User: The target is a Flavobacterium endonuclease: MFQTVGEHNYFVYILTNKSKSVLYIGFTTNLKDRLHFHQNQEAHSKSFTARYNCFYLIYWEHYTDVQLAIDRETQLKKWSRIKKDDLINKINPDWRFLNEEI

The starting nanobody, numbered sequentially, is: QVQLVESGGGLVQAGGSLRLSCAASESISSFLNMGWFRQAPGPEREFVATILLFDDTTYYRNSVKGRFTISRDNAKNTVYLQMNNMKPEDTAVYYCAASNQGFPDGPEFYQYWGQGTQVTVSS

Co-folded model of the target and the binder:
Amino acid sequence: MFQTVGEHNYFVYILTNKSKSVLYIGFTTNLKDRLHFHQNQEAHSKSFTARYNCFYLIYWEHYTDVQLAIDRETQLKKWSRIKKDDLINKINPDWRFLNEEI
Amino acid sequence: QVQLVESGGGLVQAGGSLRLSCAASESISSFLNMGWFRQAPGPEREFVATILLFDDTTYYRNSVKGRFTISRDNAKNTVYLQMNNMKPEDTAVYYCAASNQGFPDGPEFYQYWGQGTQVTVSS
Repeated sequence: MFQTVGEHNYFVYILTNKSKSVLYIGFTTNLKDRLHFHQNQEAHSKSFTARYNCFYLIYWEHYTDVQLAIDRETQLKKWSRIKKDDLINKINPDWRFLNEEI
Repeated sequence: QVQLVESGGGLVQAGGSLRLSCAASESISSFLNMGWFRQAPGPEREFVATILLFDDTTYYRNSVKGRFTISRDNAKNTVYLQMNNMKPEDTAVYYCAASNQGFPDGPEFYQYWGQGTQVTVSS
């Protein structure tokens, strides 16, 4: 079960497309709302997630300190694809789409 | 069944040092992160430090930055908290915790907990 904790909730997350060929790393204060936003973008949106249909949550981290979350997002964005895959394989080895589980 | 056992707590004078150990019954590399929380009189366990076991990234509560260091030894299945320049406000029961999900700094996201070890800092 996914729950917020107190007033300060920050999430660093990874989305993928259906074929699992593309990864997107994001940061948000409300993961459920953000996933709905990604899924409901207009067809002509210029965002990465709309362009590549990156709507499927495969990994997330929850922080109560915003600076920790920002630092982590920055770190993950610098990682190679292989290192990101290794992290996902450790936590979510089946690469399941977690959207309905949060 | 995962078990975490803390040791190294005790009484220390202000300005002194202690090292806490948390031994796991399984390989610690099977977790995403391990951390230390503490509970002084009051309702909540407060975050102290965490280490992300995939890449050794460490995070600290601001009040302990520069004084406390979290580290690990995979061969011993152990995570450590080195506490230097201790202050009376560091007095608490210290808990080791581990998580197989995300990297929250809140205690409610940790699945495995030790029994706690008392740390008391005298003036």

Expert: All structures and binding outcomes here are computed, not measured.

User: What's the binding outcome of mutating the binder's Ser29 to Phe, Phe54 to Tyr and Gly102 to Ala, one in each CDR loop?

Expert: The starting nanobody cannot be placed reliably on the target, so its contacts are unknown. The prediction is a reduction. This design has no reliable placement either, leaving the loss unexplained.

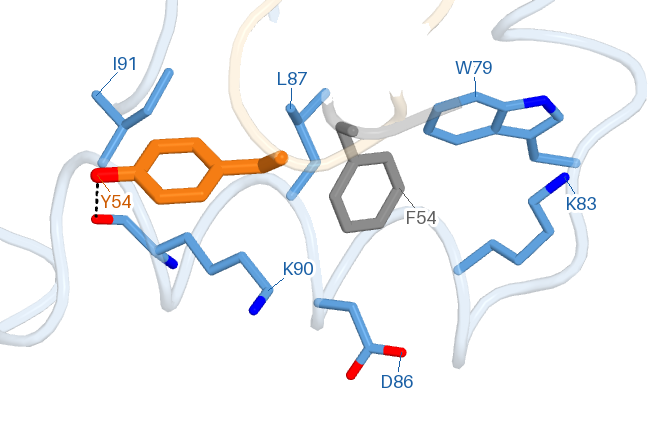
Phe54 to Tyr, old side chain gray and new orange, with target Asp86, Leu87 and Lys90 in blue. Here and below, any dashes link polar atoms that lie close in one sampled model; some don't hold up in repeat predictions, and the text doesn't count them.

User: Leu53 to Met in CDR2, with Ser99 to Gly and Phe109 to Tyr in CDR3: keep or toss?

Expert: Toss; predicted binding worsens, with no dependable contacts to say why.

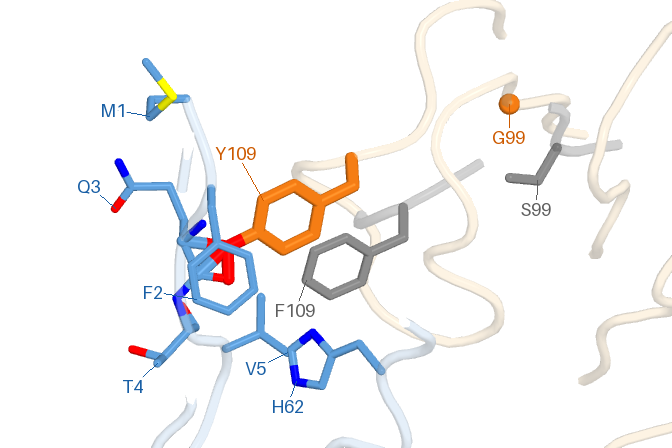
Phe109 to Tyr and Ser99 to Gly, with target Phe2, Gln3 and His62.

User: Describe the affinity change from Leu32 to Gly in CDR1 and Asp105 to Leu in CDR3.

Expert: Predicted affinity falls, and the binder's position remains uncertain.

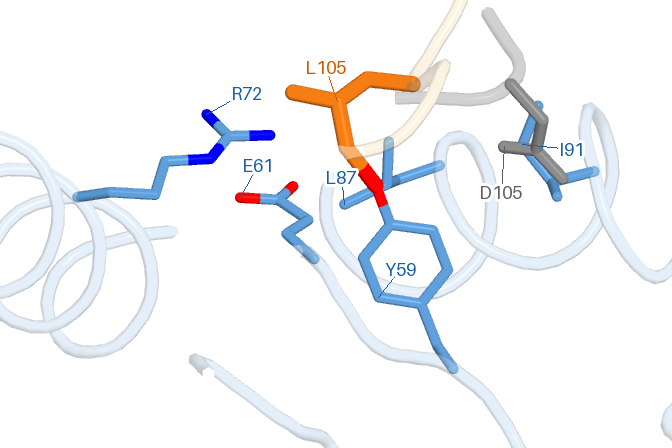
Asp105 to Leu, designs superimposed, with target Tyr59, Glu61 and Arg72.

User: What comes of Phe31 to Lys in CDR1, with Leu52 to Trp and Phe54 to Ser in CDR2?

Expert: A predicted reduction, without a trustworthy interface to interpret.

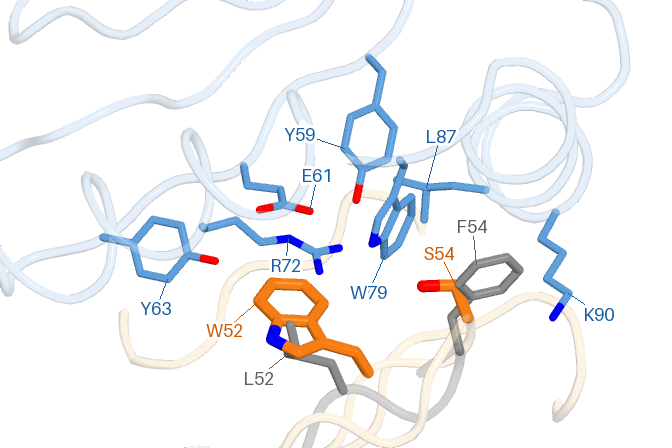
Phe54 to Ser and Leu52 to Trp, with target Arg72, Trp79 and Leu87.

User: Ser29 to Trp, plus CDR3's Phe103 to Tyr and Asp105 to His: keep or toss?

Expert: Toss; modelled binding weakens, and the placement stays unresolved.

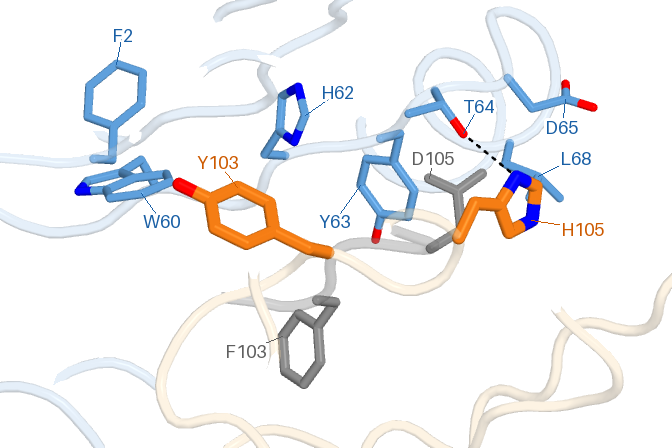
Asp105 to His and Phe103 to Tyr, with target Trp60, His62 and Thr64.

User: How does affinity respond to Leu52 to Met, plus CDR3's Glu108 to Ser and Phe109 to Trp?

Expert: Predicted affinity holds steady, so the start remains the running best. A pose does emerge: Trp109 rests against target Phe2, Trp60 and His62, hydrogen-bonding to the last. Met52 and Ser108 only graze the target.

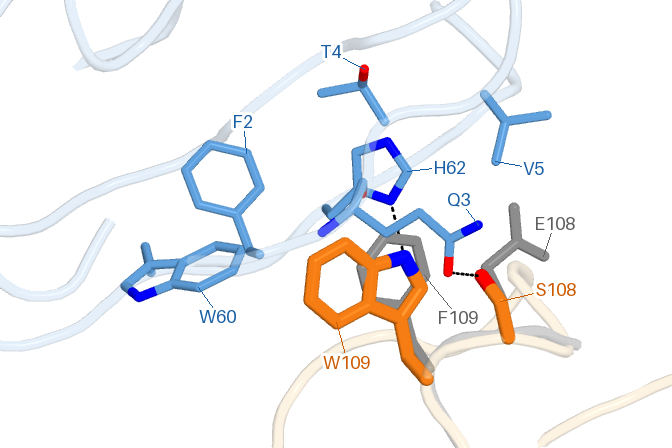
Phe109 to Trp and Glu108 to Ser, with target Phe2, Trp60 and His62.

User: What's the outcome of Ser30 to Thr in CDR1, with Asp55 to Leu and Tyr59 to His in CDR2?

Expert: A reduction in computed binding, with no clear pose to explain it.

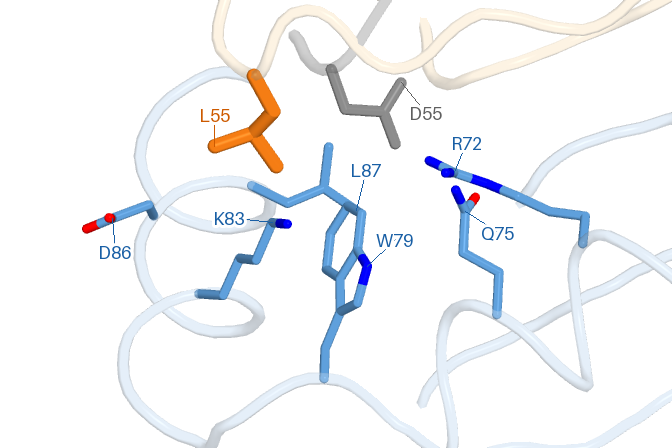
Asp55 to Leu, with target Arg72, Gln75 and Trp79.

User: Asp55 to Leu, Gly102 to Arg and Phe103 to Tyr: keep or toss?

Expert: Toss; binding is expected to worsen. Where these side chains land is unclear.

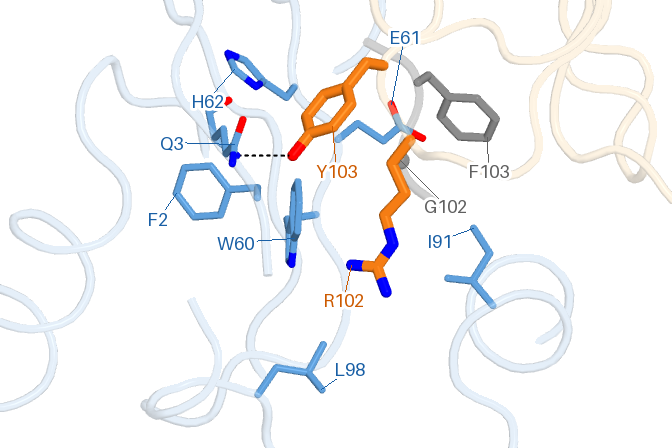
Phe103 to Tyr and Gly102 to Arg, with target Trp60, Glu61 and His62.

User: Describe the effect of binder Tyr59 to Trp, with Gly102 to Pro and Gly106 to Asn in CDR3.

Expert: Predicted affinity rises sharply, making this the running best. Trp59 lies against target Tyr63 and Arg72 and hydrogen-bonds to that tyrosine. Pro102 meets target Glu61, and Asn106 meets target Thr64. Replacing flexible glycines may hold CDR3 in a binding shape while the broad indole adds packing, though no mutation can be credited alone.

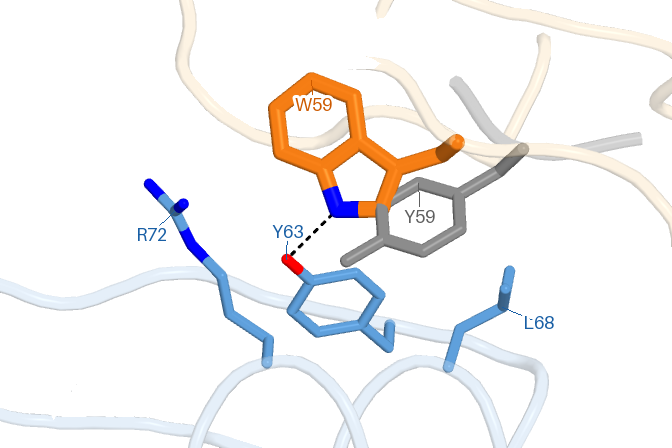
Binder Tyr59 to Trp, with target Tyr63, Leu68 and Arg72.

User: From there, what's the outcome of Phe54 to Met, Pro102 to Tyr and Asn106 to Val?

Expert: Phe54 sits against target Asp86, Leu87 and Lys90, and the other two touch target Glu61 and Thr64. A large reduction is predicted. The pose becomes uncertain, perhaps because CDR3 loses proline's restraint.

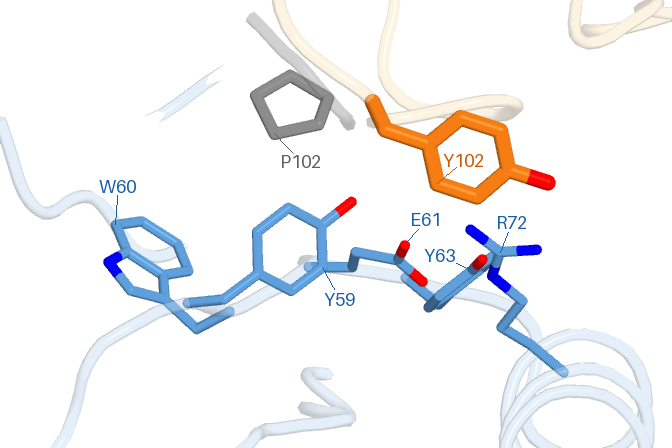
Pro102 to Tyr, with target Trp60, Glu61 and Tyr63.

User: Phe54 to Ile and Phe103 to Tyr: keep or toss?

Expert: Phe54 covers that same helical patch, while Phe103 contacts target Phe2, Trp60, Glu61 and His62. Keep; predicted binding improves, giving a new running best. Ile54 retains target Leu87 and Lys90. Tyr103 stays against target Trp60 and His62 and hydrogen-bonds to the target's Gln3 backbone. Nearby, Pro102 gains packing with target Trp60 and a backbone hydrogen bond with target His62.

The added hydroxyl may help seat the loop. Tyr103 also appeared in earlier losing designs, so any benefit probably depends on its surroundings.

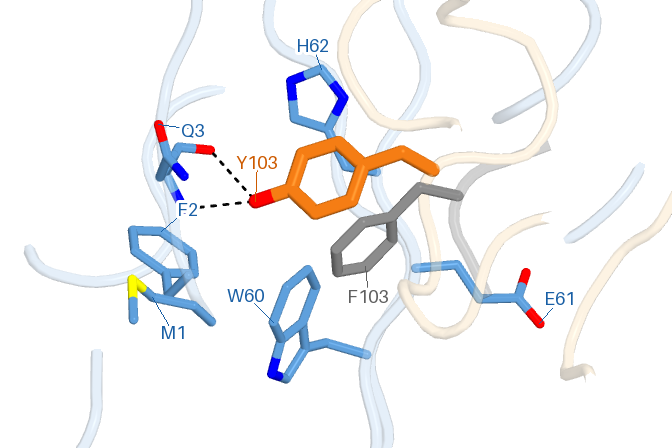
Phe103 to Tyr, with target Gln3, Trp60 and His62.

User: Describe the effect of Ile54 to Trp, with CDR3's Gln101 to Val and Asp105 to Tyr.

Expert: Ile54 touches target Leu87 and Lys90, and Gln101 brushes target Met1. Asp105 nestles against target Tyr63, Thr64 and Leu68, hydrogen-bonding to the target's Thr64 side chain and Thr64 and Asp65 backbone. Predicted affinity falls steeply, and no reliable pose remains. Tyrosine probably cannot reproduce the compact carboxylate's bonds, and tryptophan may crowd the helix.

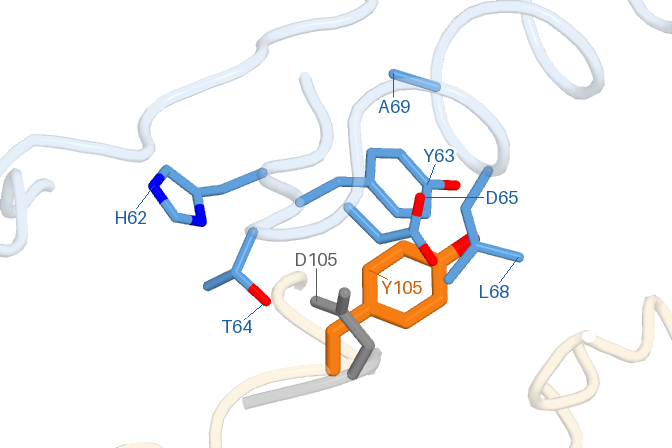
Asp105 to Tyr, designs superimposed, with target Thr64, Asp65 and Leu68.

User: What's the outcome of Leu52 to Tyr, Ile54 to Tyr and Asp55 to Ser?

Expert: Beside Ile54's helix contacts, Leu52 skims target Arg72 and Leu87, and Asp55 skims target Trp79. A large reduction is predicted. The placement is lost, possibly because two added rings overfill the space around CDR2.

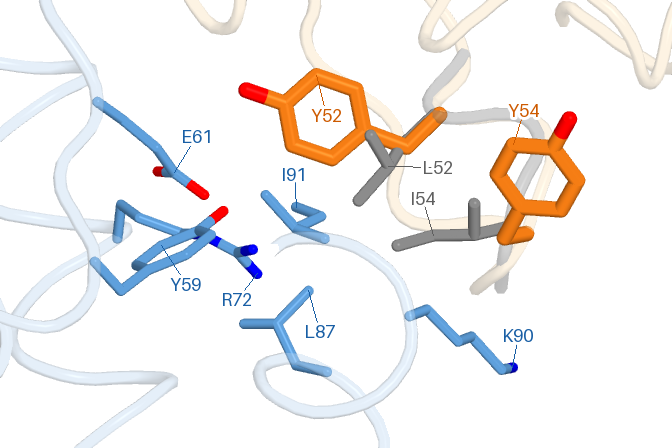
Ile54 to Tyr and Leu52 to Tyr, designs superimposed, with target Arg72, Leu87 and Lys90.

User: CDR2's Thr57 to Tyr, with CDR3's Tyr103 to Ala and Pro104 to Arg: keep or toss?

Expert: Thr57 lightly touches target Arg72, Gln75 and Trp79. Tyr103 engages target Gln3, Trp60 and His62, and Pro104 leans on target Tyr63. Toss; predicted binding worsens greatly. No convincing pose survives, and removing Tyr103's ring is one plausible cause.

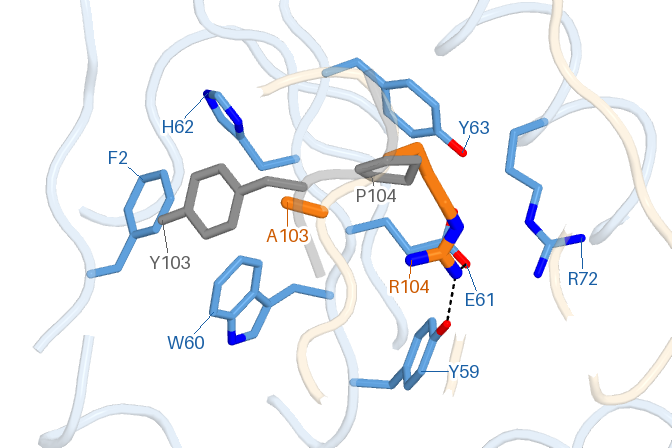
Pro104 to Arg and Tyr103 to Ala, with target Trp60, His62 and Tyr63.

User: Describe the affinity change from Leu32 to Phe, Ser99 to Thr and Pro104 to Ile.

Expert: Leu32 contacts target Ile91, Pro104 contacts target Tyr63, and Ser99 has no consistent target partner. Predicted affinity rises, and this becomes the running best. Phe32 reaches target Tyr59 as well as Ile91, while Thr99 still lacks a partner. Ile104 keeps the Tyr63 contact and adds a backbone hydrogen bond with target His62. Unlike proline, isoleucine has a backbone NH to offer the target strand, which may explain part of the gain.

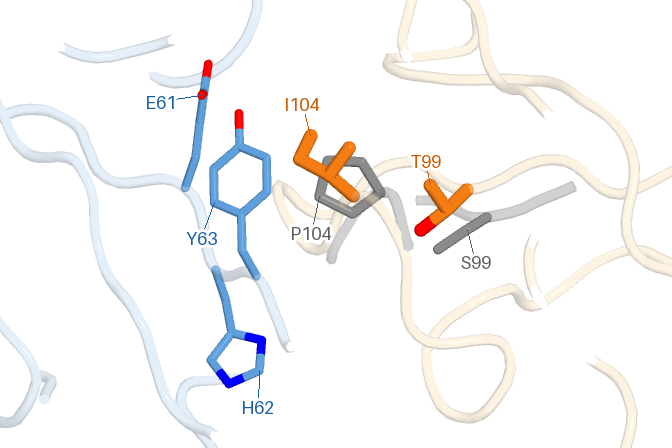
Pro104 to Ile and Ser99 to Thr, with target Glu61, His62 and Tyr63.

User: What's the outcome of Ser29 to Gly, Thr57 to Asp and Pro102 to Tyr?

Expert: Ser29's backbone hydrogen-bonds to target Lys90, and Thr57 has the same light contacts. Pro102 fits against target Trp60, Glu61 and Ile91 and pairs with the His62 backbone. A large reduction is predicted.

Asp57 gains a salt bridge with target Arg72 and presses on target Trp79, but Gly29 loses its contact, and Tyr102 keeps all of proline's partners except Glu61. Looser loops may cost more than the salt bridge returns.

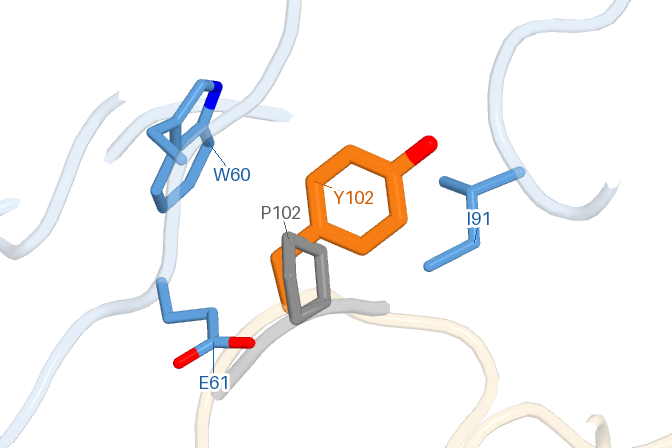
Pro102 to Tyr, with target Trp60, Glu61 and Ile91.

User: Tyr103 to Ala and Asp105 to Glu: keep or toss?

Expert: Tyr103 lies on target Trp60 and His62, now hydrogen-bonding to the target backbone at Met1 and Gln3. Asp105 holds target Thr64 and Asp65. Toss; predicted binding is far weaker. Glu105 preserves aspartate's contacts, whereas Ala103 scarcely reaches target His62, and binder Trp59 and Ile104 lose their hydrogen bonds. The missing tyrosine is the likelier cause, though the longer glutamate could also shift the loop.

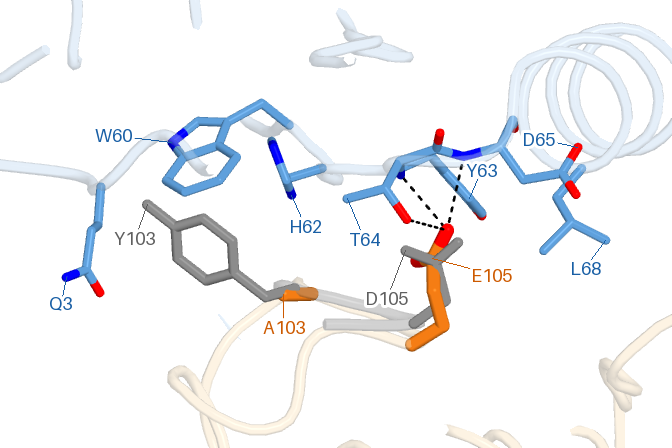
Asp105 to Glu and Tyr103 to Ala, with target Trp60, His62, Thr64 and Asp65.

User: Which design is best overall?

Expert: The one combining Leu32 to Phe, Phe54 to Ile, Tyr59 to Trp, Ser99 to Thr, Gly102 to Pro, Phe103 to Tyr, Pro104 to Ile and Gly106 to Asn. Its interface is confidently modelled, and its predicted binding is far better than the start's.

Its sequence is: QVQLVESGGGLVQAGGSLRLSCAASESISSFFNMGWFRQAPGPEREFVATILLIDDTTWYRNSVKGRFTISRDNAKNTVYLQMNNMKPEDTAVYYCAATNQPYIDNPEFYQYWGQGTQVTVSS

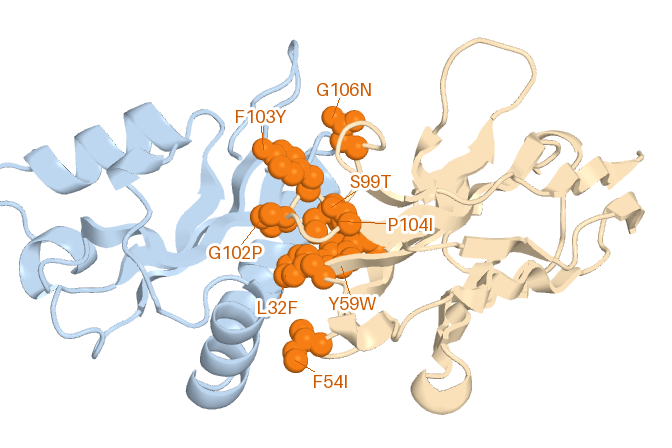
The whole complex, target pale blue and binder pale orange, with mutated side chains as orange spheres.

User: What does this target want from a binder?

Expert: The predictions favor a CDR3 that pairs with the target's Trp60 to Tyr63 strand. On the binder, that means rigid proline at 102, a hydrogen-bonding aromatic at 103, a hydrophobic residue with a free backbone NH at 104, and aspartate at 105 facing target Thr64 and Asp65, with Asn106 alongside. They also favor binder Trp59 against target Tyr63, Leu68 and Arg72, and hydrophobic Phe32 and Ile54 against target Ile91 and Lys90, respectively.

They disfavor designs with alanine at 103, tyrosine at 102, tyrosine or tryptophan at 54, or a replacement for Asp105. Because the mutations always come in groups, each of these preferences is an inference.